The target was a DUF6957 domain-containing protein from Alteromonadales: MSLKTFVKNWSVVYVNDELTQLRVLWAIIEMDERNRFKSGDYVCSSRILYIEDNIARTHTGSLYVLTGLGSEYTASFEDLIQLIEGHSPSELNLELKY

The starting binder was an antibody Fv, with heavy-chain and light-chain variable domains: VH: EVQLVESGGGLIQPGGSLRLSCAASGFTLSRSDMSWVRQAPGKGLEWVSVILRDGETHYADSVKGRFTISRDNSKNTLYLQMSSLRAEDTAVYYCARSYNGFGFYWGQGTMVTVSS VL: DIQMTQSPFTLSASVGDRVTITCRASQSISNGLNWYQQKPGKAPKLLIYAARMLMSGVPSRFSGSESGTDFTLTISSLQPEDFATYYCQQEYTVQTTFGQGTKVEIK

A model of the two together, with the target as the first chain:
Amino acid sequence: MSLKTFVKNWSVVYVNDELTQLRVLWAIIEMDERNRFKSGDYVCSSRILYIEDNIARTHTGSLYVLTGLGSEYTASFEDLIQLIEGHSPSELNLELKY
Amino acid sequence: EVQLVESGGGLIQPGGSLRLSCAASGFTLSRSDMSWVRQAPGKGLEWVSVILRDGETHYADSVKGRFTISRDNSKNTLYLQMSSLRAEDTAVYYCARSYNGFGFYWGQGTMVTVSS
Amino acid sequence: DIQMTQSPFTLSASVGDRVTITCRASQSISNGLNWYQQKPGKAPKLLIYAARMLMSGVPSRFSGSESGTDFTLTISSLQPEDFATYYCQQEYTVQTTFGQGTKVEIK
């Protein structure tokens, strides 16, 4: 059974919108079964391969359990660089995806 | 401005050990997946190792058991400890930052020559 | 393990030519393919990520496309500064792999 990272206040961020369907997760760590991230820290995931039953699997093999409600945004590549450094989607004024 | 500056290359005999360093500036190294990629003279690119932002490490089969990737977050520096070096390890070694699966940004490399 | 088969290994062309370089993945990698340009004595430079997305500052004569496991880099009108070696890379798995390279030479 693979260890999971539970996250809250999560966002699925599409890099360069619907044409590529490239996604990363930006979220706040709630609890990490791997003990590699501290509760309250942010995470910016690598590329999401799929999301199923509120679990996102990334290309590096991480499993994120999406707790509570979340949001979807679009981002440029330049915004992605800022997300990686810990700036949130709302701090960057990213556009909500509908 | 993002910069990656590799150092520590040189001439070493087979069986020897060498530690490469990659000093990063303009970004927080521990917040990105960091790789070493090598290129033998006149040859193509060969991925060597990665350390993920969560600390997990992976290695190419050709270097498993001989090379160790690590980082020192207080110095914003990536390392590659190489041991049991062989002639076929001769290459330019590049430090690379992965943009979370959306491509690599590369340093300029450091040359390692393994020769008697 | 995912193999990237790049072709051709060497390509001779004149300024103004349309150049096409192909990479084939041994299995599905979705759009997890990047293209790099490398000039002699220099590090690789990222041109295209996610199969077809141009990096900022890369001229529009460069484009990428995909069909299944076949990926193509096209230079629509070759310029003198485009003579270089080009590599594809799969970044679909954490153990990334590169194509063998295509050297574009002046005819």

The site on the target combined a nonpolar patch (Val15, Leu22, Val24, Phe77, Leu80, Ile81, Ile84), the acidic Glu85, a stretch from Asp41 to Arg47, and loops bearing Arg34, Arg36, Phe37, His59 and Thr60. Numbering is sequential along each chain and follows no antibody scheme. All structures were predicted, and every verdict on binding was computed from their interfaces, not measured.

In round one, the heavy-chain mutation S32N increased predicted affinity. Both serine and asparagine at this CDR-H1 position only grazed the target's Ile84. Nearby, the salt bridge to the target's Glu85 passed from heavy-chain Arg97 to Arg31, although that exchange did not clearly explain the gain. This design became the running best.

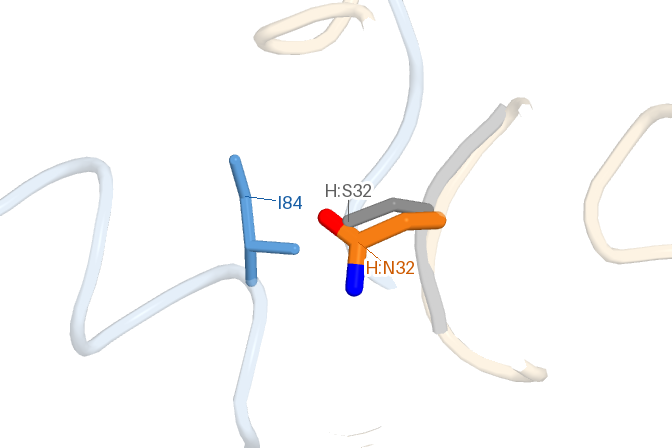
Heavy-chain S32N beside Ile84, with the old side chain gray, the new one orange and target residues blue. Throughout, dashed lines are the polar contacts of just the one model drawn; some don't hold up in repeat predictions, and the text doesn't count them.

Round two paired heavy-chain Y99F with light-chain E91N, and predicted affinity decreased. Phe99 in CDR-H3 lay against the target's Phe77 and Ile81 as tyrosine had, while residue 91 in CDR-L3 stayed at the margin. Heavy-chain Arg53 lost its hydrogen bond to the backbone of the target's Cys44. Neither mutation could be blamed individually, and both were dropped.

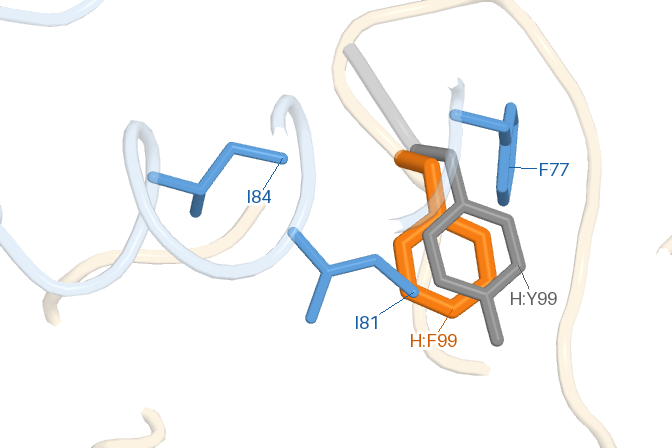
Heavy-chain Y99F with the target's Phe77, Ile81 and Ile84.

The heavy-chain mutations R31H and N100D, made together in round three, were expected to reduce affinity greatly. His31 held the target's Tyr42 but gave up arginine's contacts with Glu85. In CDR-H3, Asp100 exchanged asparagine's hydrogen bonds to the backbone of the target's Cys44 and Ser45 for bonds to Ser46 and His59. Either change could have been costly.

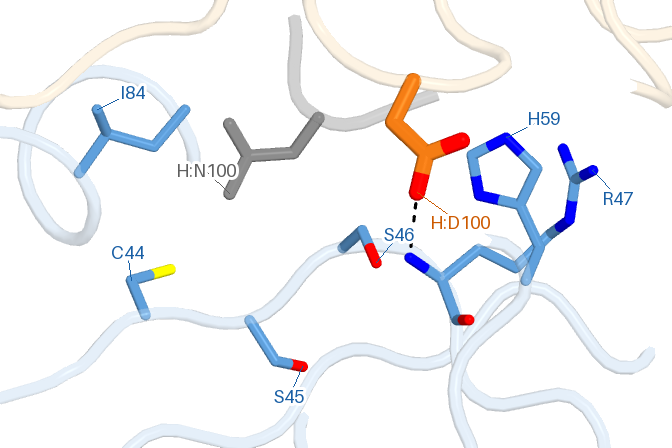
Heavy-chain N100D with the target's Cys44 to Arg47 and His59.

With heavy-chain F104I in round four, predicted affinity fell sharply. Phe104 in CDR-H3 had made no steady target contact, whereas isoleucine reached the target's Phe77. Heavy-chain Tyr99 meanwhile moved from Phe77 and Ile81 toward Val24. The ring may have supported the loop's shape in a way the branched side chain could not.

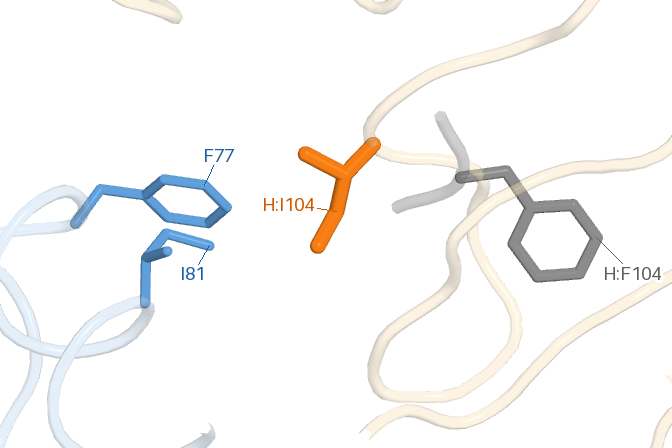
Heavy-chain F104I near the target's Phe77 and Ile81.

Round five tested heavy-chain N100D alone, and it was expected to reduce affinity substantially. Asn100 had hydrogen-bonded to the target backbone at Cys44, Ser45 and Arg47 and touched Ser46 and Ile84; aspartate retained only the Ser46 contact. A carboxylate cannot donate hydrogen bonds as an amide does, and here it apparently found no compensating partner.

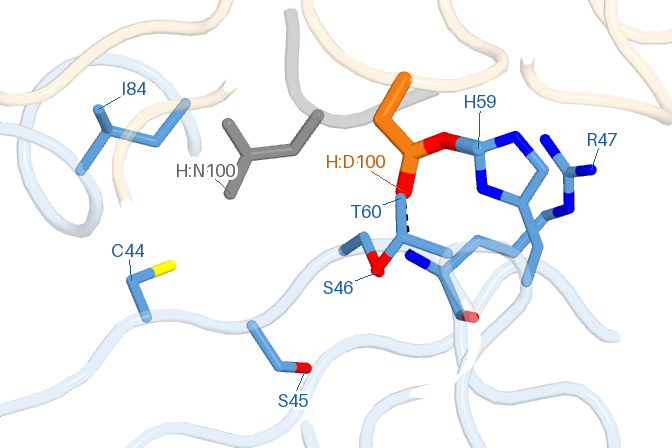
Heavy-chain N100D with the target's Cys44, Ser45, Ser46, Arg47 and Ile84.

Heavy-chain L52S followed in round six and brought a large decrease in predicted affinity. Leu52 in CDR-H2 had rested against the target's Thr60, while serine made no lasting contact. The small polar side chain was probably too short to cover the threonine.

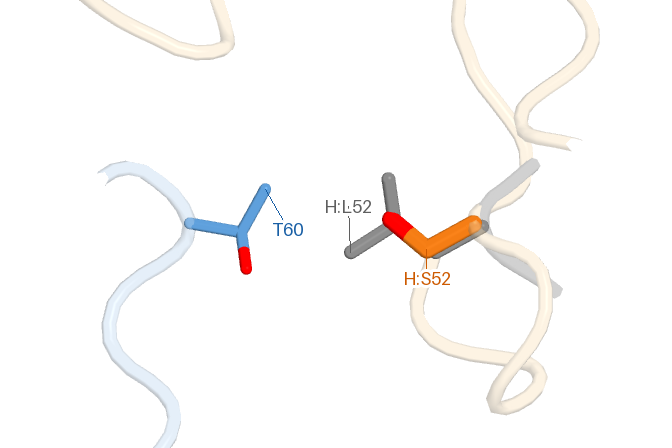
Heavy-chain L52S beside the target's Thr60.

In round seven, heavy-chain Y99L lowered predicted affinity. Leucine still met the target's Phe77 but no longer reached Ile81. Both side chains can cover nonpolar surface, so the loss suggested that the size or shape of tyrosine also mattered.

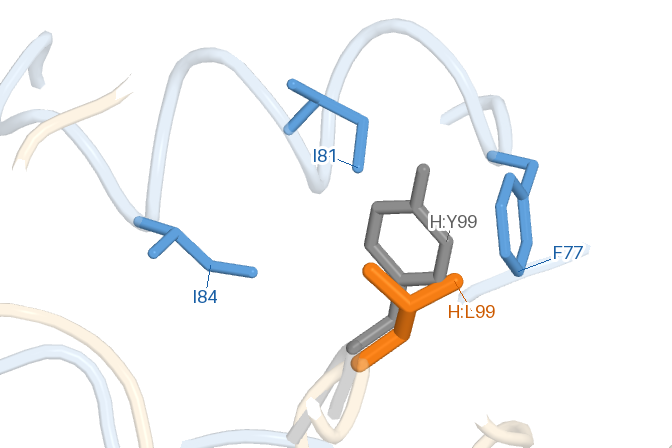
Heavy-chain Y99L with the target's Phe77, Ile81 and Ile84.

Round eight combined heavy-chain R31W and Y99M, and predicted affinity dropped steeply. Trp31 leaned on the target's Glu85 without arginine's salt bridge or hydrogen bond, and it left Tyr42. Met99, like leucine, kept Phe77 and lost Ile81. The cost could not be divided between the mutations.

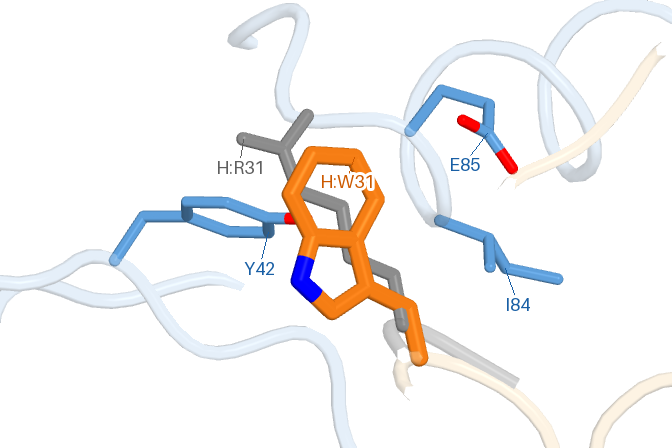
Heavy-chain R31W with the target's Tyr42, Ile84 and Glu85.

Heavy-chain D33S and light-chain S56G, in round nine, were expected to reduce affinity. Asp33 in CDR-H1 had brushed the target's Thr60, and Ser56 in CDR-L2 its Glu78; neither replacement kept a steady contact. Heavy-chain Arg53 also moved its hydrogen bond from the target's Cys44 backbone to that of Tyr42. These modest changes left the cause uncertain.

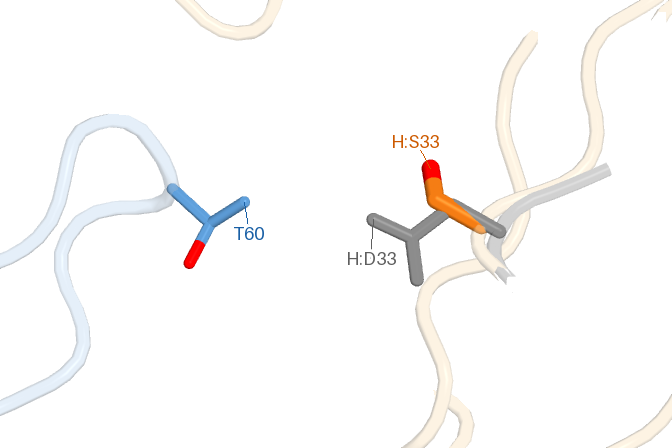
Heavy-chain D33S near the target's Thr60.

Round ten introduced heavy-chain F102N, and predicted affinity decreased markedly. Phe102 in CDR-H3 had nestled among the target's Val15, Leu22, Val24, Arg47 and Leu80, whereas asparagine touched only Leu22. A small amide was presumably a poor match for this largely hydrophobic hollow.

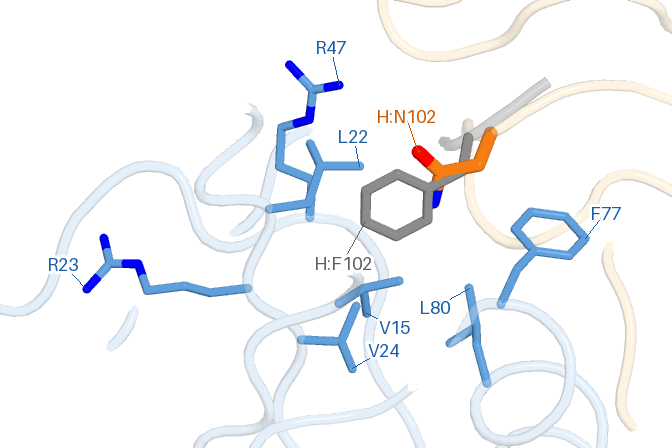
Heavy-chain F102N with the target's Val15, Leu22, Val24, Arg47 and Leu80.

In round eleven, heavy-chain F102W with light-chain T93I was expected to reduce affinity greatly. Trp102 occupied much the same hollow, exchanging the target's Val15 for Arg23, and residue 93 in CDR-L3 still just skimmed His59. Light-chain Asn31 lost its hydrogen bonds to the target's Thr20 and Arg47. The larger ring may have disturbed the fit, although it was not tested alone.

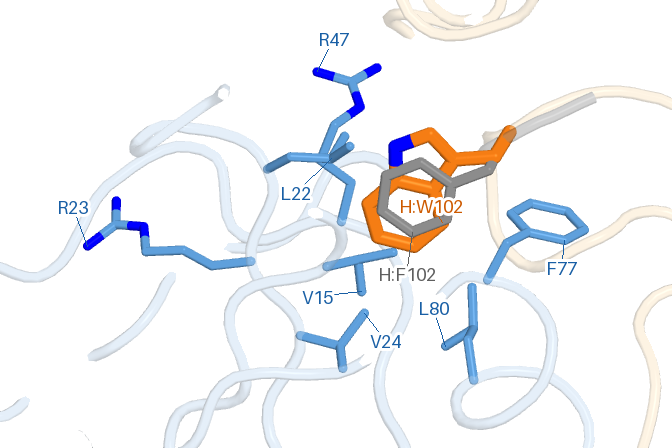
Heavy-chain F102W with the target's Val15, Leu22, Arg23, Val24 and Leu80.

Heavy-chain Y99G and F102Y were combined in round twelve, and predicted affinity fell far below that of the running best. The complex could not be modelled reliably, so no new contacts could be assigned. Removing one ring from the nonpolar patch while adding a hydroxyl to the other plausibly unsettled CDR-H3.

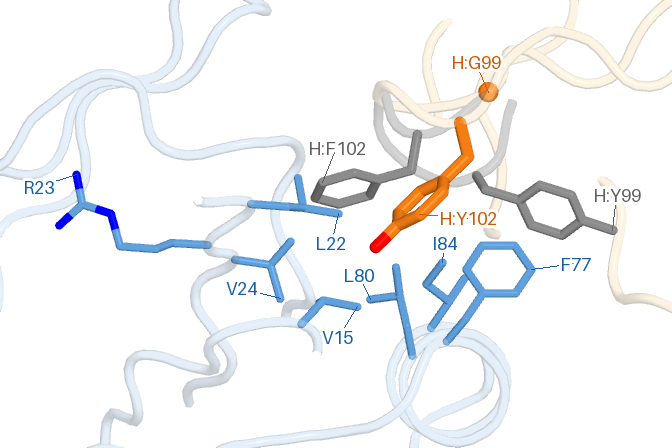
Heavy-chain Y99G and F102Y with the target's Leu22, Val24, Phe77, Leu80 and Ile84.

Round thirteen joined heavy-chain R53F to N100D, and the pair was expected to enhance affinity. In CDR-H2, Phe53 gave up arginine's hydrogen bond to the target's Cys44, kept Ser45 and added nonpolar contact with Phe37 and Val43. Asp100 lost asparagine's bonds to Cys44 and Ser45 but now formed a salt bridge with Arg47 and a hydrogen bond with His59. Heavy-chain Arg31 turned from the target's Glu85 toward Tyr42 and Asp41.

Because N100D alone had lowered predicted affinity, Phe53 either outweighed that cost or helped the carboxylate find a charged partner; R53F was never tested by itself. Both mutations entered the running best.

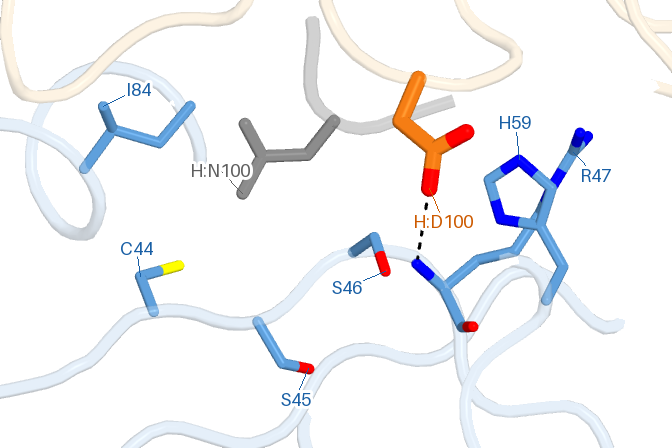
Heavy-chain N100D with the target's Cys44 to Arg47 and His59.

In round fourteen, heavy-chain F27R and D54W together caused a large fall in predicted affinity. Arg27 in CDR-H1 formed a salt bridge with the target's Glu85, which phenylalanine had scarcely reached, but neighbouring Thr28 lost its hydrogen bonds to that glutamate. Trp54 in CDR-H2 added contact with the target's Thr60 while forfeiting aspartate's salt bridge to Arg36. The new contacts apparently did not repay the lost ones.

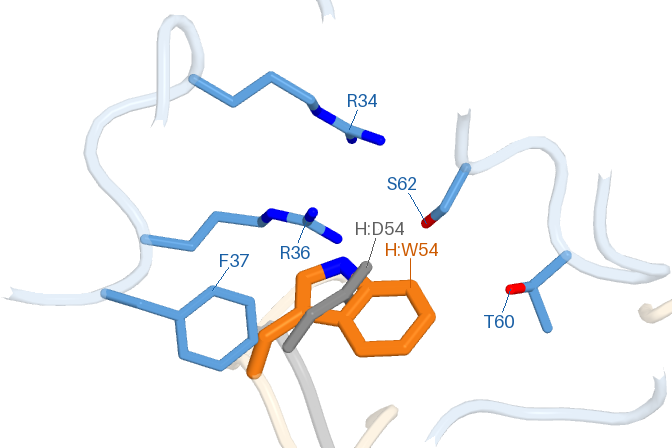
Heavy-chain D54W with the target's Arg34, Arg36, Phe37 and Thr60.

Heavy-chain R31H, made alone in round fifteen, decreased predicted affinity. Histidine still touched and hydrogen-bonded to the target's Tyr42, but lost arginine's bond to that residue's backbone and its salt bridge with Asp41. Shorter and mostly uncharged, it probably could not serve the acidic residues on this side of the site.

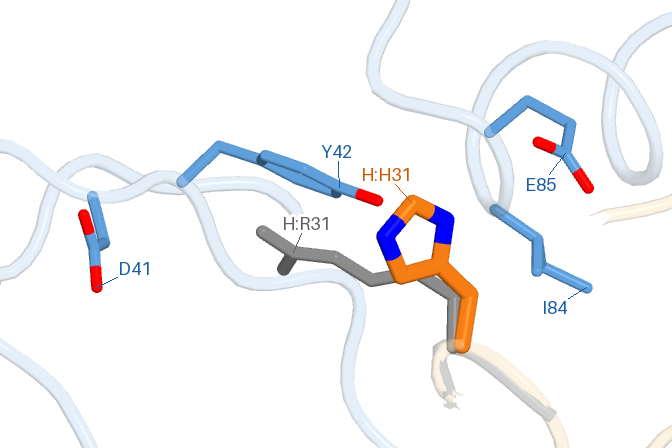
Heavy-chain R31H with the target's Asp41, Tyr42 and Glu85.

Round sixteen tested light-chain E91N alone, and predicted affinity increased. The backbone of residue 91 hydrogen-bonded to the target's Arg47 both before and after, so the effect seemed indirect. Heavy-chain Asn32 and Arg97 engaged the target's Glu85, and Tyr99 left Phe77 and Ile81 while gaining a bond to the Ser45 backbone. Removing a negative charge may have eased repulsion with heavy-chain Asp100, which was absent in round two. The mutation was kept.

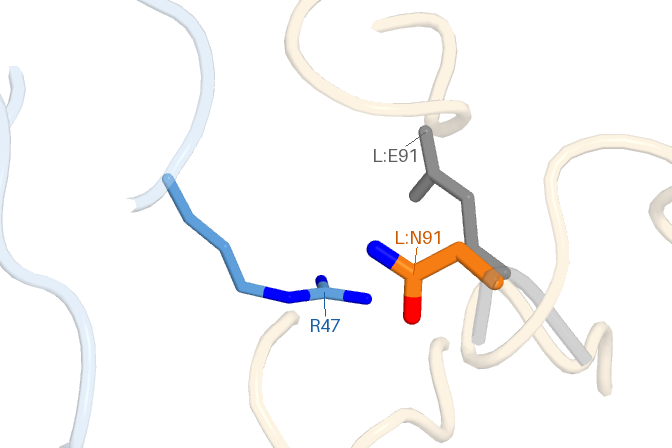
Light-chain E91N beside the target's Arg47.

The best design overall carried heavy-chain S32N, R53F and N100D with light-chain E91N. Its interface was modelled confidently, and its predicted affinity was far above that of the starting design.

Its sequence was: VH: EVQLVESGGGLIQPGGSLRLSCAASGFTLSRNDMSWVRQAPGKGLEWVSVILFDGETHYADSVKGRFTISRDNSKNTLYLQMSSLRAEDTAVYYCARSYDGFGFYWGQGTMVTVSS VL: DIQMTQSPFTLSASVGDRVTITCRASQSISNGLNWYQQKPGKAPKLLIYAARMLMSGVPSRFSGSESGTDFTLTISSLQPEDFATYYCQQNYTVQTTFGQGTKVEIK

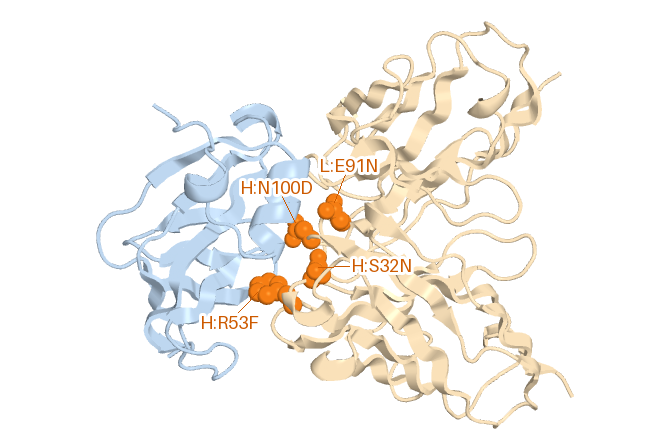
The final complex, with the target pale blue, the binder pale orange and side chains that differ from the start as orange spheres.

The predictions favored a binder that covered the target's nonpolar surface with the aromatic rings of CDR-H3. In the final model, heavy-chain Tyr99 lay against Leu80 and Ile84, Phe102 against Phe77, and Phe104 against Phe77 and Ile81. Their partners shifted between designs, but every variant that replaced one of them had lower predicted affinity. In CDR-H2, the models favored hydrophobic Leu52 against the target's Thr60 and, in company with Asp100, Phe53 against Phe37 and Val43.

Around this core, they favored complementary polar groups. Heavy-chain Arg31 served the target's Asp41 and Tyr42, while Thr28, Asn32 and Arg97 held Glu85. Heavy-chain Asp54 and Glu56 met the target's Arg36 and Arg34. Heavy-chain Asp100 was favored only alongside Phe53, where it paired with the target's Arg47, and in that setting a neutral amide was preferred at light-chain position 91.

The predictions argued against shrinking the hydrophobic side chains, trading salt bridges for bulk, or introducing a carboxylate without a partner. They also cautioned against treating a residue with little target contact as free to change, or assuming that a mutation would behave alike in every background.